# Replacing nanobody residues against a MADF domain-containing protein

The target is a MADF domain-containing protein from Obtectomera, and the binder is a nanobody numbered sequentially along its chain.

Target sequence: MACSKEKEVLFNVLDLYRDMPYLWLKSHKDYSNQPLRTEGFRVLLEIYKTFDEKATVKTIKNKLMNMRTNANARFANELAAVFSRV

Starting nanobody, the first template: QVQLQESGGGLVQPGGSLRLSCAASGLTRRYPEWGWFRQAPGKEREFVAMIRWVTGTTDYADSVKGRFTISRDNGKNTVYLQMDSLKPEDTAVYYCAAARSLSPYYYDEERYKSWGQGTQVTVSS

Predicted structure:
């Protein structure tokens, strides 16, 4: 699965996720802005659907959460770059 | 990593109409918010209209509400600005721009990372 279509799509998701701090930076003033968060995840979902057409917002939320908390995350370097902007 | 090309500008009489187009190519899915800005001679660039690509949500500067309409064509990666009831005050260079994030409150040009070259709109007798 490394270097698969999913890896390429997840890099594109993470690239955009990095520029949406209200989705991951708890100190962001809009961190609790549910309409903005919902639309942000739908945008990320549209990217991820190029890999998995049946994915849902729950799918992409779970994928991103698992990458944050899992020591064996496949995109550890890219995820670190996202959170290094704190 | 998105290229923007505006078209449709020109000279029009007061009360007339123009339709601007912004054709996008490249990584368009990475830009969830698209907008039009304008810069009149001697003035700072100002926000005109915004559309969010996924939801179709729009917003407008107060000075153009009810006269201008932003829209999109999903199949052509193109954003449009229909400008009706044009006034001399609308004379400006109009720029298409795209942002990598969503604007919750106001539309600062600093958030828009990709810009077209601009198209001149002139409203005069």
């Amino acid at each position: 699965m490394a270097c698969s279509k999913e890896k390429e799509v997840l890099f594109n998701v993470l690239d955009l996720y990095r520029d949406m701090p209200y989705l991951w930076l708890k100190s962001h003033k809009d961190y609790s802005n549910q309409p903005l968060r919902t639309e942000g995840f739908r945008v990320l979902l549209e990217i991820y659907k190029t890999f998995d057409e049946k994915a849902t917002v729950k799918t992409i939320k779970n994928k991103l959460m698992n990458m944050r908390t899992n020591a064996n995350a496949r995109f550890a370097n890219e995820l670190a770059a996202v959170f290094s902007r704190v | 990593q998105v290229q923007l090309q505006e078209s449709g500008g020109g000279l029009v009489q007061p009360g007339g109409s123009l339709r601007l187009s912004c054709a996008a190519s490249g990584l368009t899915r990475r830009y969830p918010e698209w907008g039009w800005f304008r810069q009149a001679p001697g003035k700072e660039r100002e926000f005109v209209a915004m559309i969010r690509w996924v939801t179709g949500t729009t917003d407008y500067a107060d000075s153009v509400k009810g006269r201008f309409t932003i829209s999109r064509d999903n199949g052509k990666n193109t954003v449009y600005l229909q400008m009706d009831s044009l006034k001399p005050e609308d004379t400006a260079v109009y720029y298409c721009a795209a942002a990598r994030s969503l604007s919750p409150y106001y539309y600062d040009e600093e958030r828009y990372k990709s810009w077209g070259q601009g198209t001149q709109v002139t409203v005069s007798s």

Every structure and every change in binding described here is a computational model's prediction, not an observation.

## P32T + L102I

In the binder's CDR1, P32 rests on the target's V43. In CDR3, L102 lies against L36 and E39, and its backbone hydrogen-bonds to Y22. This round makes both positions β-branched, and position 32 also becomes polar.

Against the template, the P32T + L102I variant is predicted to lose on affinity, so the template stays. The model places neither new side chain with confidence. Threonine's polarity may suit V43 less well than proline does, but the two replacements can't be separated.

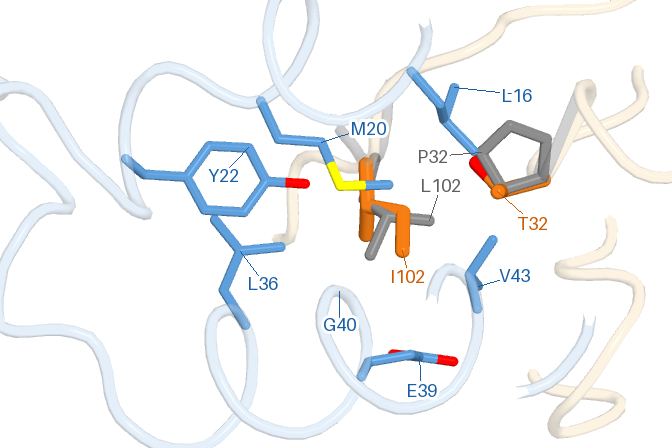
Binder replacements P32T and L102I near target residues V43, L36, E39 and Y22, with the old side chains gray, the new ones orange and the target's residues blue. These views use one predicted model apiece and draw its polar contacts as dashes; the text counts only contacts that most of the models share.

## R29H + Y105K

R29 in CDR1 only grazes L16, E46, I47 and T50 on the target. Y105 in CDR3 sits against K29 and D30 and hydrogen-bonds to D30.

If the binder takes on R29H + Y105K, its engagement with the target will likely be preserved, at about the template's level, and the template is kept. H29 now rests on I47, while K105 has no lasting contact and neighboring P104 loses its hold on L36. Lysine shares its positive charge with the target's K29, which may be why it doesn't settle there.

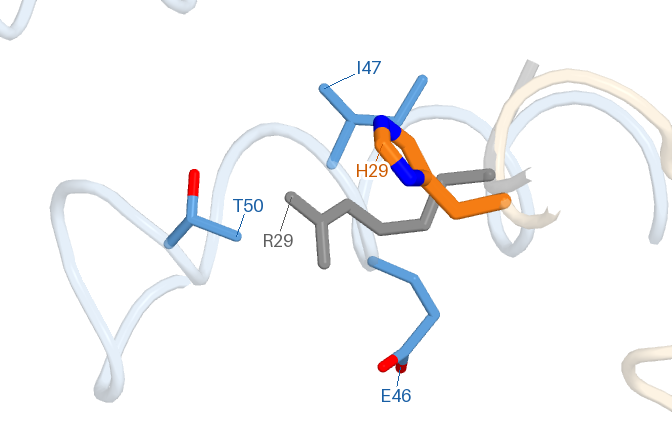
Binder replacement R29H near target residues E46, I47 and T50.

## L102E + Y106D

L102 still has its nonpolar side chain against L36 and E39, and its backbone bond to Y22. Y106, also in CDR3, has no lasting contact with the target. Both replacements introduce negative charge.

If L102E + Y106D is made, binding to the target is likely to be poorer, and the template stands. Neither new residue is placed confidently. A charged side chain is a poor substitute for leucine beside L36, and the target's own E39 would probably repel it.

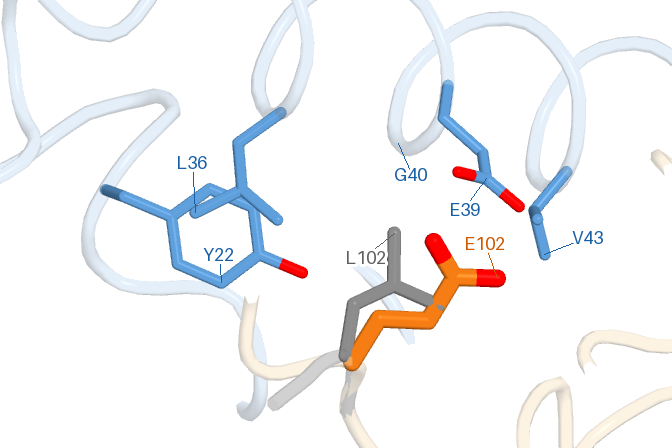
Binder replacement L102E, laid onto the earlier design's pose, near target residues Y22, L36, E39, G40 and V43.

## R100H + L102K

R100 in CDR3 forms salt bridges with D15 and D19, lies along L16 and D19, and its side chain hydrogen-bonds to the backbone of D15. L102 keeps the contacts already described.

Against the template, the R100H + L102K variant is expected to lose on affinity, and it isn't carried forward. The model is unsure where either new side chain goes. Histidine is shorter than arginine and mostly uncharged at neutral pH, so it is probably a weaker partner for two aspartates. Lysine at 102 may contribute to the loss as well.

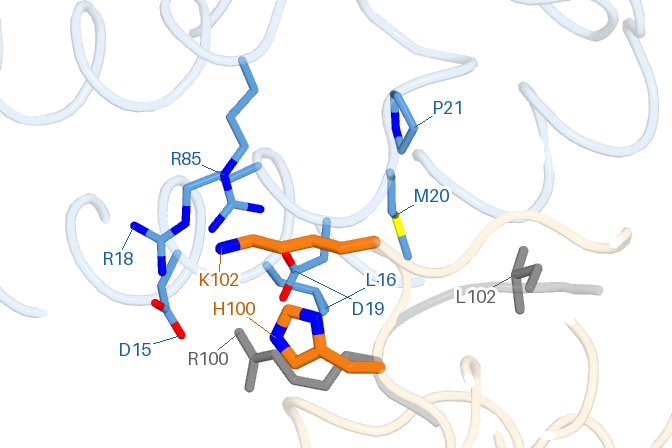
Binder replacements R100H and L102K, laid onto the earlier design's pose, near target residues D15, L16, D19 and M20.

## R52I + V54S

Both positions are in CDR2. R52 touches E39 and forms a salt bridge with it, while V54 lies against V43 and E46.

If the binder takes on R52I + V54S, its engagement with the target will likely be impaired, so the template remains. Neither replacement has a trusted position in the model. Isoleucine can't pair with the charge on E39, and serine offers V43 less nonpolar surface than valine; either change could be responsible.

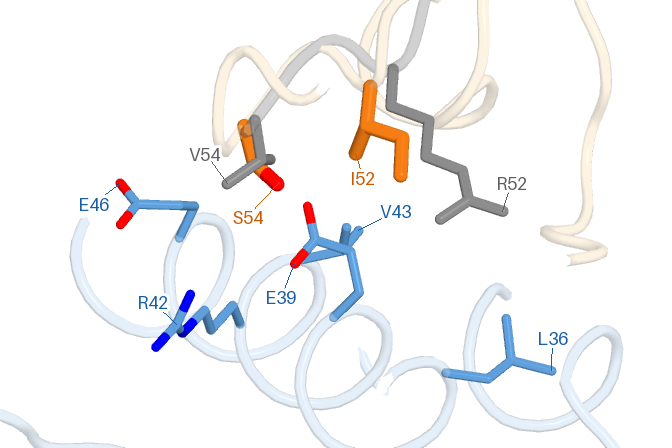
Binder replacements R52I and V54S near target residues E39, L36, V43 and E46.

## L102P + Y105R

Here L102, with its contacts to L36 and E39 and its backbone bond to Y22, becomes proline. Y105, which touches K29 and D30 and hydrogen-bonds to D30, becomes arginine.

If L102P + Y105R is made, binding to the target is likely to be better, and this variant becomes the template. P102 keeps the backbone bond to Y22 and the contact with E39, and exchanges L36 for M20. R105 ends up near K29, a like charge that should not help. R30 and S101 gain contacts, but R52 loses its salt bridge and R100 its bond to the D15 backbone. Proline's nonpolar fit beside M20 may contribute, though the contacts don't fully account for the gain.

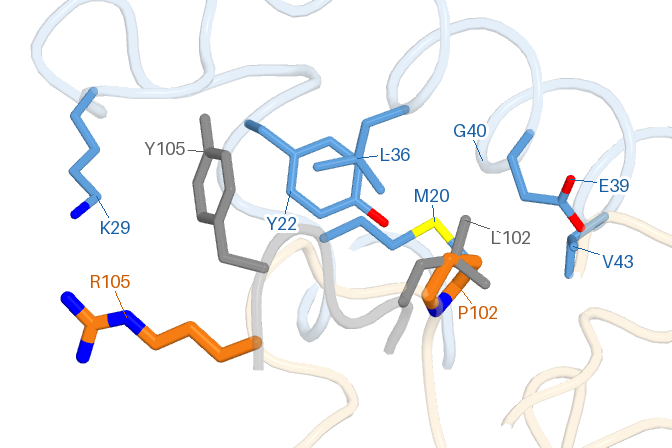
Binder replacements L102P and Y105R near target residues M20, Y22, K29 and E39.

## R52I + T55S

In the new template R52 still touches E39, now without a salt bridge. T55, its CDR2 neighbor, hydrogen-bonds to E39 and lies against it.

Against the template, the R52I + T55S variant is predicted to lose on affinity, and the template is unchanged. Neither new side chain is confidently placed. Isoleucine removes a positive charge next to E39, a likely cost, but this round can't say how much T55S adds to it.

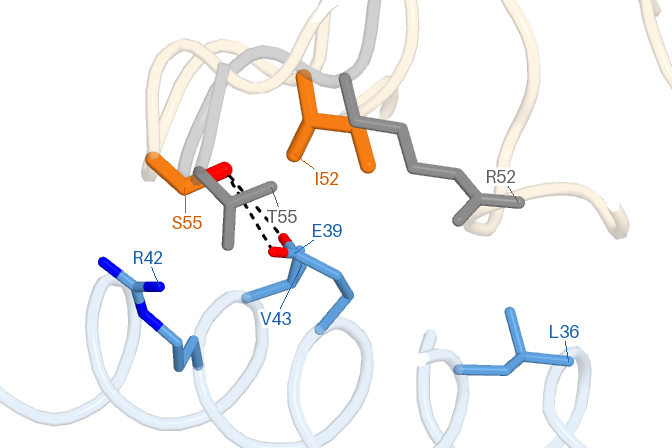
Binder replacements R52I and T55S near target residues L36, E39, R42 and V43.

## R30M + S101G

R30 in CDR1 hydrogen-bonds to N12, forms a salt bridge with D15 and touches L16. S101 in CDR3 uses its side chain to hydrogen-bond to the backbone of D19, and also touches D19 and M20.

If the binder takes on R30M + S101G, its engagement with the target will likely be enhanced, and the pair is carried forward. M30 spreads over N12, D15 and L16, while G101 only brushes M20. Elsewhere, R52 regains its salt bridge with E39, and R100 again lies along L16 and D19. Nonpolar methionine may suit L16 better than arginine does, even at the cost of a salt bridge, though glycine's share is unknown.

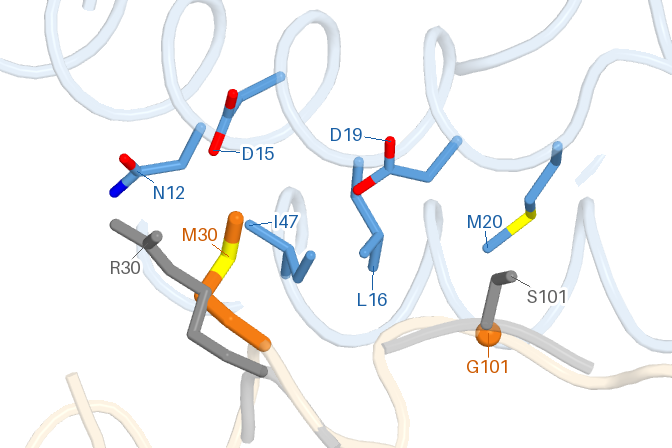
Binder replacements R30M and S101G near target residues N12, D15, L16, D19 and M20.

## T55S + P104A

T55 hydrogen-bonds to E39 and rests against it. P104 in CDR3 touches L36. Both replacements are smaller than the residues they replace.

If T55S + P104A is made, binding to the target is likely to be better, and this variant becomes the template. S55 keeps the hydrogen bond to E39, as its retained hydroxyl would allow. A104 makes only light contact with D30, N33 and L36, and R52 again loses its salt bridge. The contacts thin out, so they don't explain the improvement.

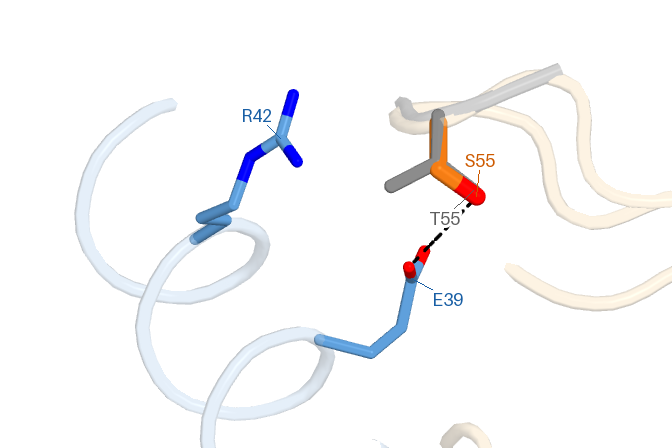
Binder replacement T55S near target residues E39 and R42.

## W34Y + R52W

W34 in CDR1 has no lasting contact with the target. R52 touches E39.

Against the template, the W34Y + R52W variant is predicted to tie on affinity, so the template is kept. Y34 is as uninvolved as W34 was. W52 covers both L36 and E39, and P102 also reaches L36. Tryptophan's large aromatic surface on L36 may make up for the missing positive charge.

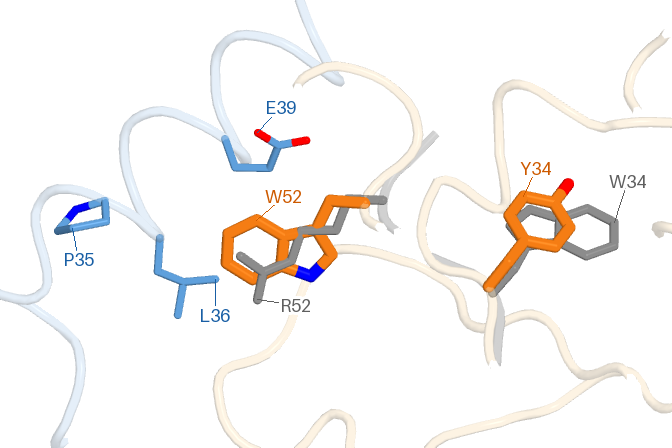
Binder replacements W34Y and R52W near target residues P35, L36 and E39.

## G101Y + P102S

G101 just brushes M20. P102 touches M20, E39 and V43, and its backbone hydrogen-bonds to Y22.

If the binder takes on G101Y + P102S, its engagement with the target will likely be severely impaired, and the template stays. Neither residue has a reliable position in the model. Tyrosine is far bulkier than glycine, and serine is more polar than proline, so one or both may disrupt this stretch of CDR3.

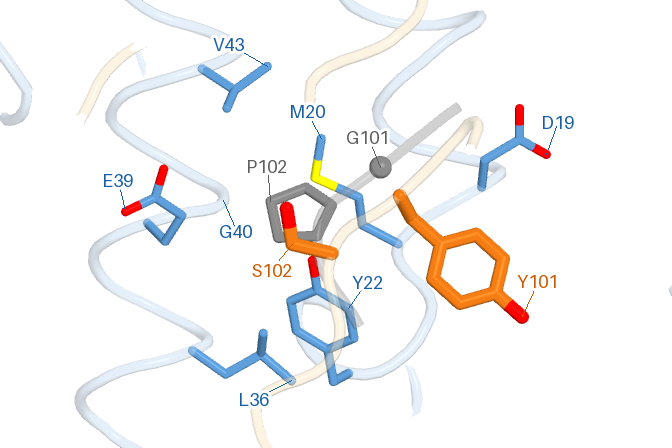
Binder replacements G101Y and P102S, laid onto the earlier design's pose, near target residues D19, M20, Y22, E39 and V43.

## R100T + S103G

R100 forms salt bridges with D15 and D19 and lies along L16 and D19. S103 has only a light contact with L36.

If R100T + S103G is made, binding to the target is likely to be far poorer, and the template holds. T100 manages a hydrogen bond to D19, G103 touches L36 as lightly as serine did, and M30 loses D15. The likeliest cost is arginine's positive charge, which threonine can't replace between two aspartates.

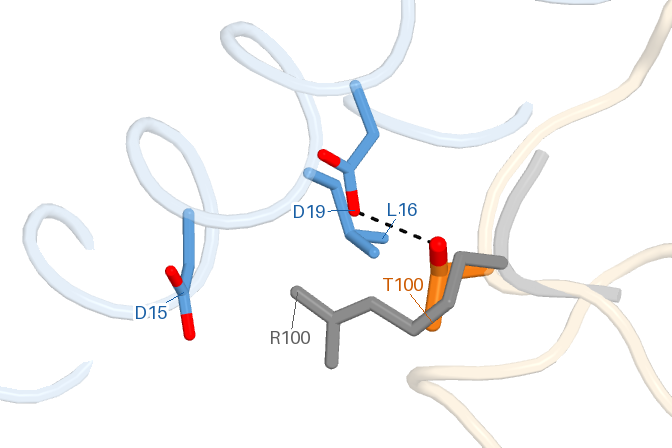
Binder replacement R100T near target residues D15, L16 and D19.

## M30S + S55T

M30 covers N12, D15 and L16. S55 hydrogen-bonds to E39, and this round returns it to the starting threonine.

Against the template, the M30S + S55T variant is predicted to lose on affinity by a wide margin, and it is set aside. S30 only skims L16, whereas T55 keeps the bond to E39 and adds contact with it. The contacts therefore point to position 30, where serine is probably too small and polar to cover L16.

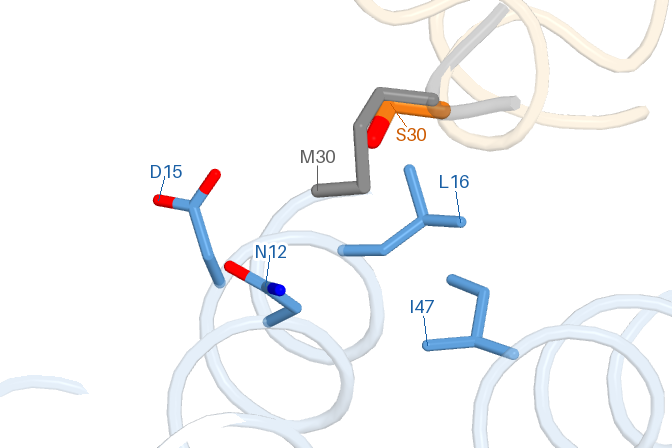
Binder replacement M30S near target residues N12, D15, L16 and I47.

## S103V + A104K

S103 touches L36 lightly, and A104 makes similarly light contact with D30, N33 and L36. Both replacements are larger.

If the binder takes on S103V + A104K, its engagement with the target will likely be badly impaired, and the template remains. The model commits to no position for either side chain. The added bulk may not fit here, even though lysine's charge could in principle attract D30.

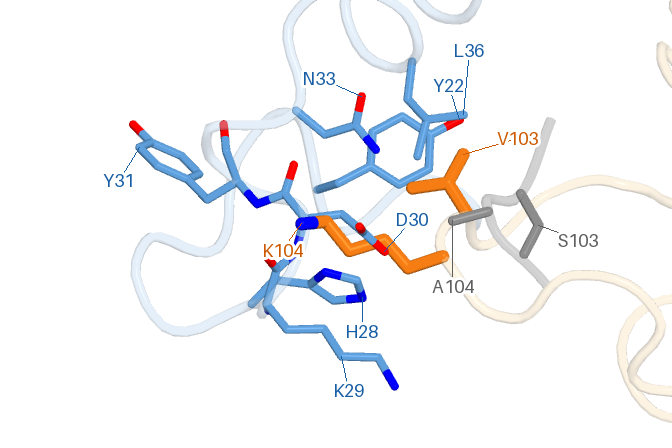
Binder replacements S103V and A104K, laid onto the earlier design's pose, near target residues D30, N33 and L36.

## R29Y + V54Y

R29 lies against I47 and T50. V54 touches R42, V43 and E46. Both become tyrosine.

If R29Y + V54Y is made, binding to the target is likely to be far poorer, so the template stays. Y29 has only slight contact with N12 and I47, while Y54 keeps V43 and E46 but loses R42. These modest changes don't explain so large a drop.

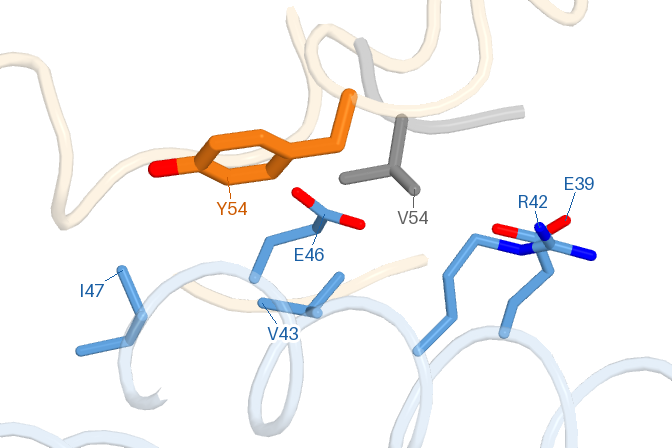
Binder replacement V54Y near target residues E39, R42, V43, E46 and I47.

## M30K + A104V

M30 covers N12, D15 and L16, and A104 grazes D30, N33 and L36.

Against the template, the M30K + A104V variant is predicted to lose heavily on affinity, and the template is kept. K30 hydrogen-bonds to N12 and forms a salt bridge with D15, but no longer touches L16. V104 rests on D30. Losing the nonpolar contact with L16 may outweigh the new charge pairing, though the valine could also be to blame.

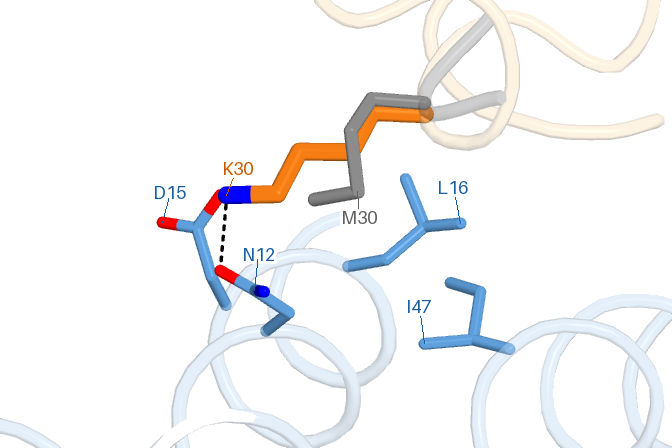
Binder replacement M30K near target residues N12, D15, L16 and I47.

## R52E + S103D

R52 touches E39, and S103 brushes L36. Both replacements are acidic.

If the binder takes on R52E + S103D, its engagement with the target will likely be severely impaired, leaving the template in place. E52 sits close to E39, D103 has slight contact with Y22 and L36, and P102 gains G40. Repulsion between the two glutamates is a plausible cause.

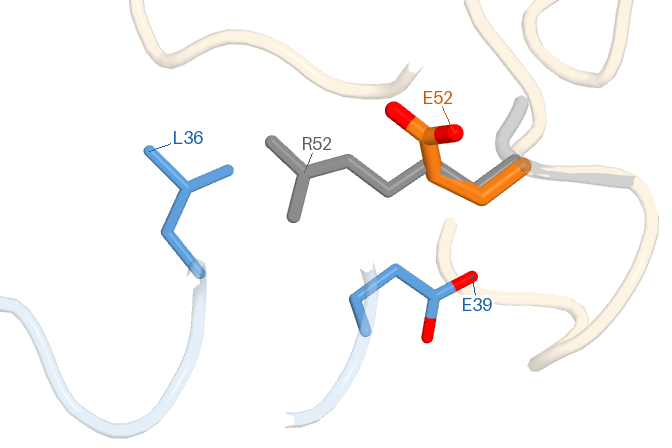
Binder replacement R52E near target residues L36 and E39.

## The final design

The best design is the template set by T55S + P104A. It differs from the start by R30M, T55S, S101G, L102P, P104A and Y105R, and is predicted to bind far better than the start. Its modelled interface is only moderately confident.

Final nanobody: QVQLQESGGGLVQPGGSLRLSCAASGLTRMYPEWGWFRQAPGKEREFVAMIRWVSGTTDYADSVKGRFTISRDNGKNTVYLQMDSLKPEDTAVYYCAAARGPSARYYDEERYKSWGQGTQVTVSS

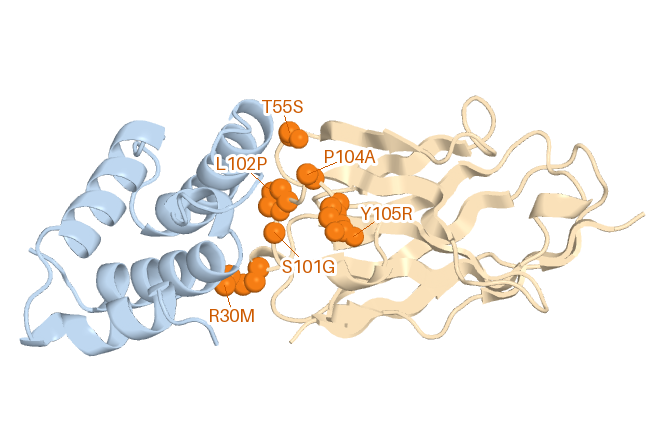
The whole final complex, with the target pale blue, the binder pale orange and the side chains that differ from the start shown as orange spheres.

## What this target wants from a binder

The predictions favor a long, positively charged side chain at binder position 100, facing the target's D15 and D19. Histidine and threonine there both come with losses, though always alongside a second replacement.

Position 30 favors methionine over N12, D15 and L16. Arginine serves the starting design, but serine and lysine coincide with large predicted losses.

Around E39, position 52 favors arginine, or tryptophan, which also covers L36. Isoleucine fares worse, and glutamate is best avoided. Position 55 needs a hydroxyl: serine and threonine both hydrogen-bond to E39, and no round settles which is better.

P32 and V54 offer nonpolar contact to V43, and every replacement tried at either comes with a predicted loss. Proline is the best-supported choice at position 102, where isoleucine, serine and both charges tried fare worse. Next to it, glycine at 101 and small residues at 103 and 104 look safest, since bulkier ones accompany large losses. Position 105 seems tolerant, as lysine and arginine both appear in variants that hold or gain.

Because replacements came in pairs, most of these preferences are well-founded suspicions, and single replacements would be the way to test them.